A tyrosine on one of the target's helices sits among the side chains of a nanobody, in contact with both CDR1 and CDR2. It is our landmark on an RNA polymerase sigma-70 region 2 domain-containing protein from Clostridium.

Here is the target: MLENINEQVMIIKNDKERVSLFINEYKQFIIAYCNKSLKRYIDINNDDEYSIALMAFYESIKSYDISKGSFFSYAQRVIKFRLIDYYRKNKTLLNEKSIEEDKENKDKFF

And here is the starting nanobody: QVQLQESGGGLVQAGGSLRLSCAASGNSFDLTFLGWYRQAPGKEREFVAAISDDGVEIYADSVKGRFTISRDNAKNTVYLQMNSLKPEDTAVYYCASSYPRYWGQGTQVTVSS

Modelled complex:
Amino acid sequence: MLENINEQVMIIKNDKERVSLFINEYKQFIIAYCNKSLKRYIDINNDDEYSIALMAFYESIKSYDISKGSFFSYAQRVIKFRLIDYYRKNKTLLNEKSIEEDKENKDKFF
Amino acid sequence: QVQLQESGGGLVQAGGSLRLSCAASGNSFDLTFLGWYRQAPGKEREFVAAISDDGVEIYADSVKGRFTISRDNAKNTVYLQMNSLKPEDTAVYYCASSYPRYWGQGTQVTVSS
Repeated sequence: MLENINEQVMIIKNDKERVSLFINEYKQFIIAYCNKSLKRYIDINNDDEYSIALMAFYESIKSYDISKGSFFSYAQRVIKFRLIDYYRKNKTLLNEKSIEEDKENKDKFF
Repeated sequence: QVQLQESGGGLVQAGGSLRLSCAASGNSFDLTFLGWYRQAPGKEREFVAAISDDGVEIYADSVKGRFTISRDNAKNTVYLQMNSLKPEDTAVYYCASSYPRYWGQGTQVTVSS
């Protein structure tokens, strides 16, 4: 309780080696949140969503302070925002292209 | 717009080493995270490694301990040092930006047994 994740992030946020270790330790949190948010299992090898979520998680570490609440709740909000923005931009591009295409395919972008 | 150009691929014997380079250009914001992916014949593309502009490194489990990603921001260049290469590392290696996503053209790495 006294040495919680919120305090750990504040200590490590400017140490690139410790941030690298932290992100690698919490890869499964990032994947699990993506799966929950997207309501499907992401493919960490092929899906852009994984790399977007990694970047959002990194940004969360760099921008975190105690006023933002719990770190994981904050990180989830940043990841969610970045994923929504990604789909908005790609939905627009896909909509422009898909005006000419008819698909009932599984929509990896929705 | 981001442009990415890979180089340094080639043929190497198993157990050998190779260093890939990726020359990047574009907005500094668009180059915050750069990484490497690979695609072997008949397989889906897979994540290899990524590095942030301040040097935070992330690796796939399959290459951890063998591959090292690094970055020279003065040259806008990302490197992938590949050691202890195995035949299963044979693939086209792509440099990529994370968000927005841009891809390089790829460089072939072939590891002979």

Every structure and binding effect we discuss is computed, not measured. Numbering runs sequentially along each chain, with no antibody scheme. Swaps are always in the binder, and each candidate is made from the best design so far, the incumbent.

## Candidate 1

We begin with I58L and S98A. In CDR2, I58 rests against target I23 and L54; in CDR3, S98 grazes target S51 and I52. Predicted binding is about unchanged. Leucine keeps the same partners, suggesting that either aliphatic shape fits, and alanine meets target M55, while backbone hydrogen bonds to target N24 and N45 disappear. The incumbent stays.

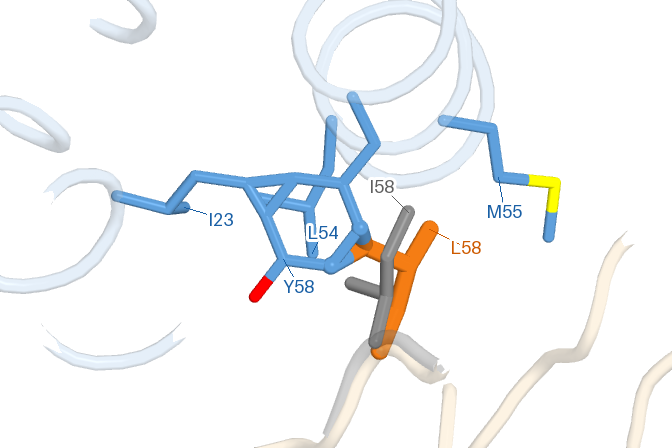
I58L, with the old binder overlaid on the new pose: old side chain gray, new orange, and target I23, L54, M55 and Y58 blue. Only one of the repeated predictions is pictured each time, with dashes for its possible hydrogen bonds; the text goes by what most predictions agree on, which may be fewer bonds.

## Candidate 2

Next come D54R and G55A in CDR2. D54 hydrogen-bonds to our landmark, target Y58, and forms a salt bridge with target K62; G55 brushes target K16 and S20. The candidate scores about level and is not kept. Arginine lies against K62, alanine against K16, and new hydrogen bonds join binder D53 to Y58 and binder Y37 to target S51, perhaps offsetting the lost aspartate.

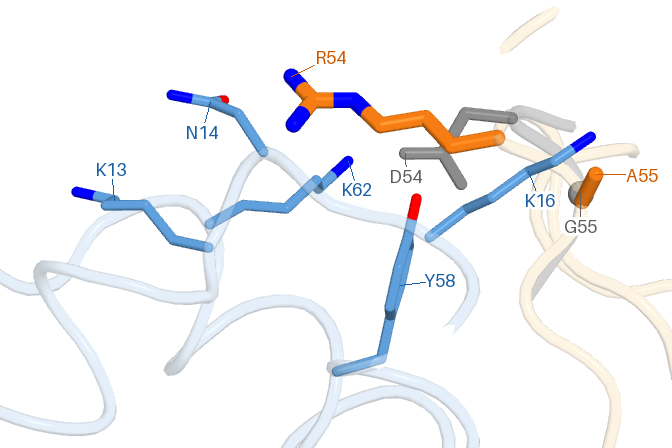
D54R and G55A beside target K16, Y58 and K62.

## Candidate 3

Now S98A, near target S51 and I52, returns with V56I. The CDR2 valine nestles among target K16, V19, S20 and Y58. Computed binding goes down, and no reliable pose emerges. Since S98A was tolerated earlier, crowding by isoleucine is the likelier cause.

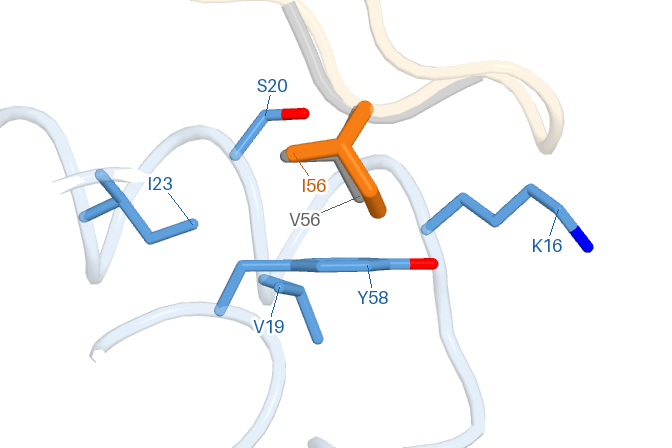
V56I among target K16, V19, S20 and Y58.

## Candidate 4

I58Q changes the contact with target I23 and L54. Y99L replaces a CDR3 ring that touches target I52 and Y86 and hydrogen-bonds to target D85. This pair comes out behind in the prediction, its placement uncertain. Polar glutamine may suit a hydrophobic patch poorly, though either swap could be responsible.

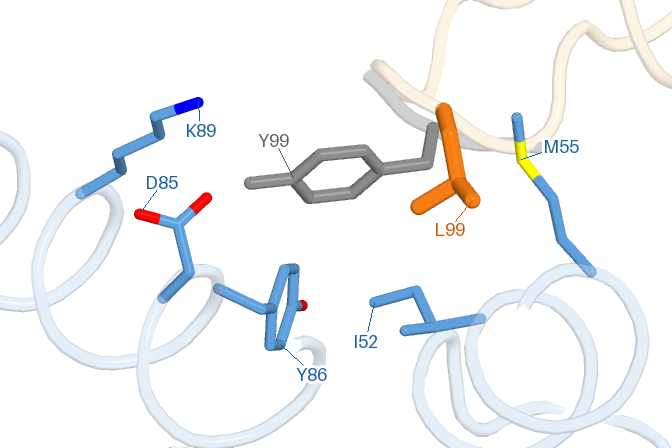
Y99L, overlaid on the earlier pose, near target I52, D85 and Y86.

## Candidate 5

Consider F33V with I58T. In CDR1, F33 leans on target M55 and Y58, while binder I58 covers target I23 and L54. By the model, this candidate is far less likely to bind. We have no trustworthy pose, but both swaps shrink a side chain, plausibly leaving hydrophobic surface uncovered.

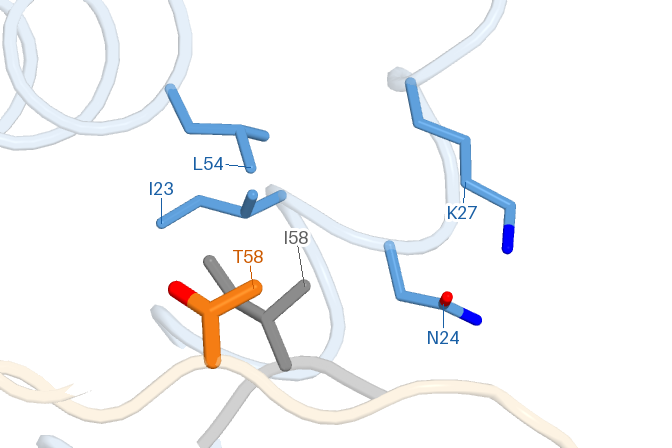
I58T beside target I23 and L54.

## Candidate 6

D54W and I58W put tryptophans where aspartate meets target Y58 and K62 and isoleucine meets target I23 and L54. Predicted binding is sharply reduced, and the model cannot place the binder with confidence. The large rings may not fit between CDR2 and the helices.

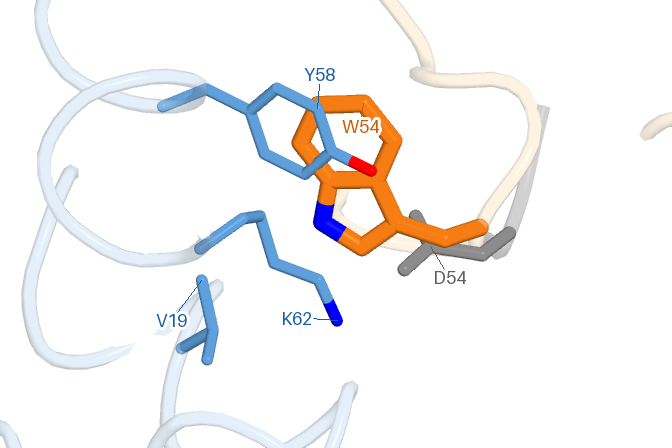
D54W, overlaid on the earlier pose, with target V19, Y58 and K62.

## Candidate 7

Staying in CDR2, we have S52I and V56M. Both original residues touch target Y58, and the valine also reaches target K16, V19 and S20. The result scores far below the incumbent. Its geometry is unresolved, but extra bulk around that tyrosine is a reasonable suspect.

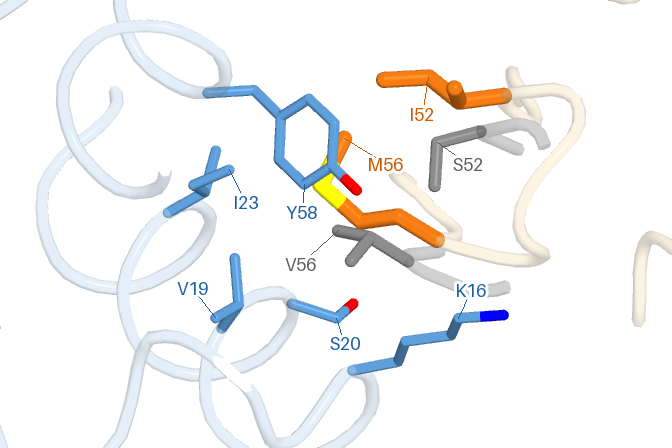
V56M and S52I near target V19, S20 and Y58.

## Candidate 8

What about E57T and S98T? The backbone of E57 hydrogen-bonds to target S20 and N24, and S98 only skims target S51 and I52. This candidate comes out ahead in the prediction, and both swaps carry forward. T57 keeps just the S20 bond, T98 settles against target I52 and M55, and binder Y99 also reaches M55, although binder F47 loses its bond to target N45. Better hydrophobic coverage may explain the gain, but neither swap is tested alone.

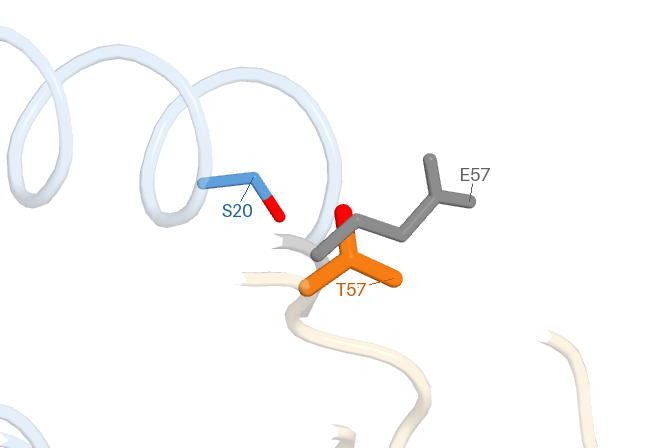
E57T beside target S20.

## Candidate 9

On this new incumbent come G55L and R101Q. G55 lightly contacts target K16 and S20; R101, in CDR3, pairs with target D48 and hydrogen-bonds to target S51. Computed binding drops steeply, leaving no dependable pose. Leucine may crowd the CDR2 turn, or the missing positive charge may matter.

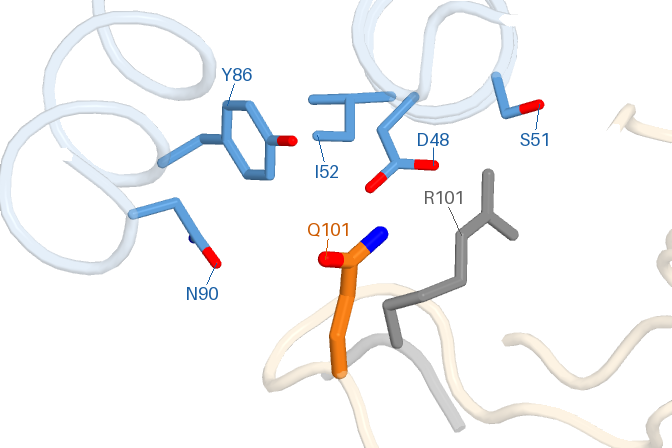
R101Q near target D48, S51 and Y86.

## Candidate 10

Take Y59R and Y99V. Y59 sits at the fringe of target N24 and K27, and Y99 now lies against target I52, M55 and R82. Predicted binding holds roughly steady, so neither swap is kept. The arginine's backbone bonds to N24 and K27, and valine retains I52 and M55, while binder T98 loses M55. A smaller hydrophobic residue apparently suffices at binder position 99, at least in this company.

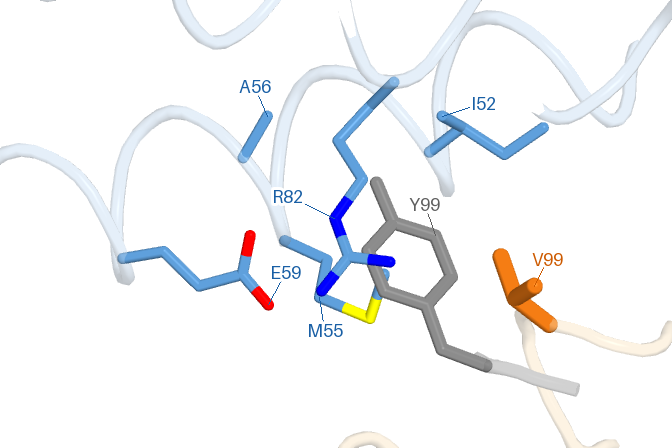
Y99V facing target I52, M55 and R82.

## Candidate 11

D54S and Y99S bring serine to two sites, the first facing target Y58 and K62, the second target I52, M55 and R82. The pair falls far behind in the prediction, without a settled pose. Serine probably supplies too little hydrophobic surface at the second site, and it cannot form a salt bridge at the first.

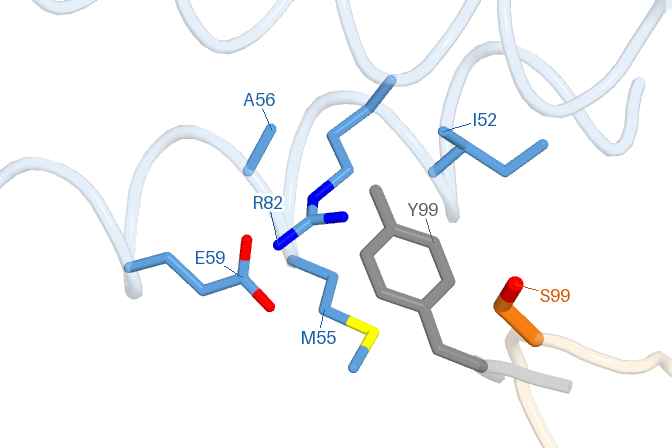
Y99S opposite target I52, M55 and R82.

## Candidate 12

F33Y and Y99W enlarge two rings that touch target M55, with F33 also meeting target Y58. The model makes binding much less likely and offers no convincing arrangement. Space around the methionine may be limited.

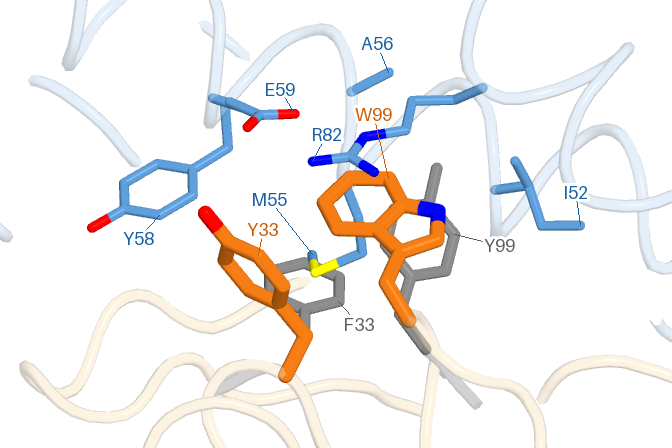
Y99W and F33Y around target I52, M55 and Y58.

## Candidate 13

With D54I and R101H, we change the salt-bridge partners of target K62 and D48, respectively. Predicted binding is greatly reduced, and the pose is uncertain. Losing both charge pairs may be costly, although candidate 2 suggests that the K62 bridge can be compensated for.

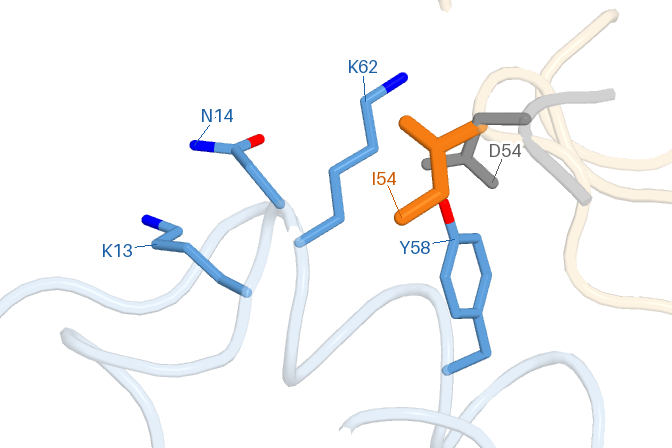
D54I beside target Y58 and K62.

## Candidate 14

Y99V appears again, now with T32W. The tyrosine covers target I52, M55 and R82, while T32, in CDR1, hardly reaches target Y58. This one scores far below the incumbent and has no reliable placement. Because the valine was tolerated alongside Y59R, suspicion leans toward the bulky tryptophan.

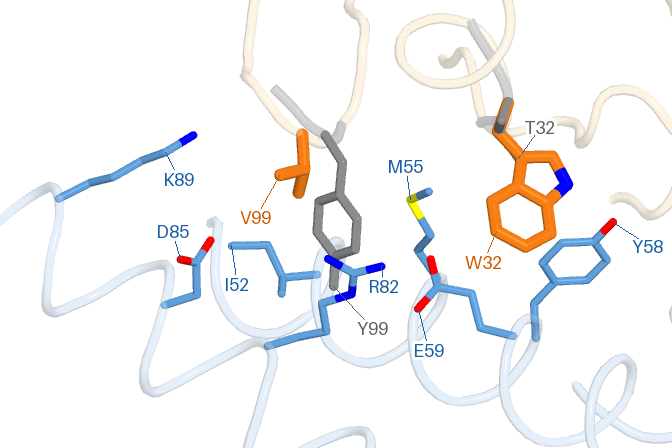
Y99V and T32W, overlaid on the earlier pose, with target I52, M55 and Y58.

## Candidate 15

D54E lengthens the acid that engages target Y58 and K62, and T98P replaces the threonine on target I52 and M55. Computed binding goes down. Glutamate preserves the hydrogen bond and salt bridge but no longer packs against Y58, and proline only brushes target D48, S51 and M55. Looser packing at either site could explain this.

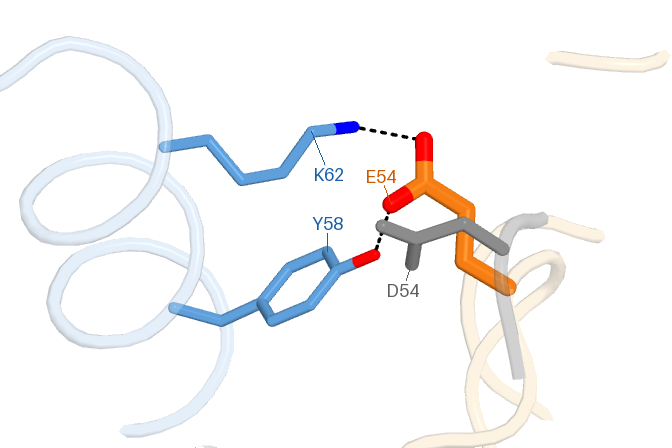
D54E with target Y58 and K62.

## Candidate 16

F29S in CDR1 and P100L in CDR3 alter residues with no consistent target contact. Predicted binding is greatly improved, and we carry both forward. S29 still makes no lasting contact, but L100 tucks against target D48, I52, M55 and Y86. The framework adjusts too: Y37 packs against target S51, and the F47 backbone bonds to target D47. Meanwhile, binder T98 leaves M55 and binder R101 loses its D48 bridge. Leucine's new packing is an attractive explanation, though we cannot separate it from F29S.

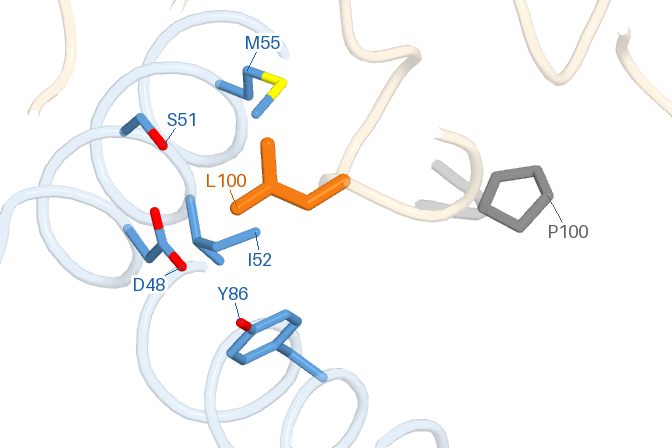
P100L, with the old binder overlaid on the new pose, among target D48, I52, M55 and Y86.

## Candidate 17

Here we have F33S and Y99F. F33 touches target M55 and Y58. Y99 now contacts target I52, M55, A56 and R82, hydrogen-bonding to target E59 and the M55 backbone. The candidate comes out far behind in the prediction. Serine makes no sustained contact, and phenylalanine stays against target M55, A56, E59 and R82 without those hydrogen bonds. Either loss could matter.

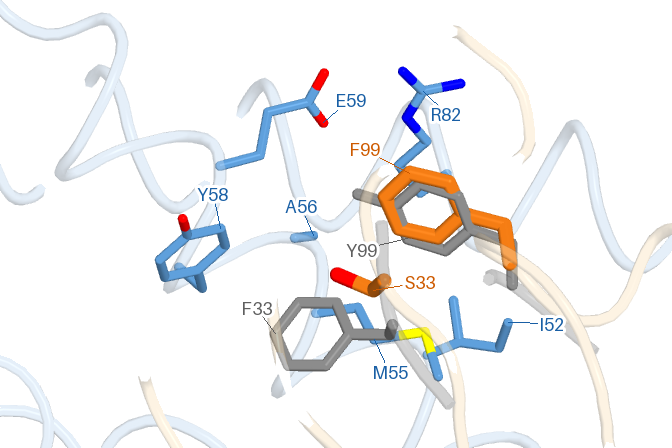
Y99F and F33S near target M55, Y58, E59 and R82.

## What the target wants

The overall best is candidate 16, which carries F29S, E57T, S98T and P100L and scores far above the start, with a confidently modelled interface.

Its sequence is: QVQLQESGGGLVQAGGSLRLSCAASGNSSDLTFLGWYRQAPGKEREFVAAISDDGVTIYADSVKGRFTISRDNAKNTVYLQMNSLKPEDTAVYYCASTYLRYWGQGTQVTVSS

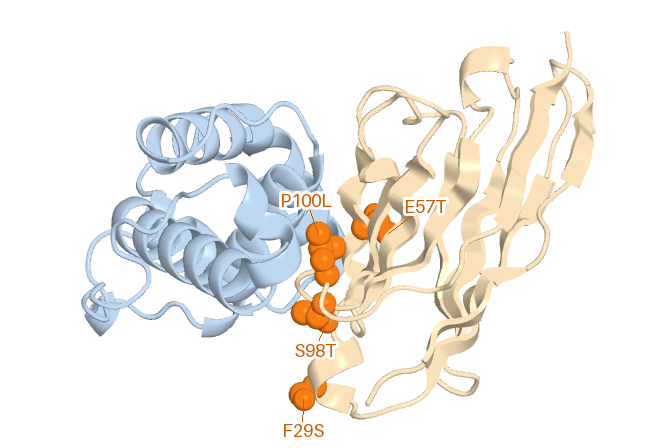
The whole complex, with the target pale blue, the binder pale orange and the side chains changed from the start as orange spheres.

Swaps always came in pairs, so our lessons about single positions are inferences. The predictions favor hydrophobic coverage of target I52, M55 and Y86, supplied by binder L100 and Y99 with T98 alongside, and a phenylalanine at binder position 33 spanning target M55 and Y58.

In CDR2, they favor compact S52 and V56 beside target Y58, and isoleucine or leucine at binder position 58 over target I23 and L54. At the polar rim, binder D54, D61, R45 and R101 pair with target K62, K27, D48 and D85, respectively, though the first pair appears replaceable and D61 and R45 are untested.

The predictions disfavor combinations that add much bulk at binder positions 32 or 58, enlarge 52 or 56, put small polar residues at 33, 58 or 99, or remove the arginine at 101.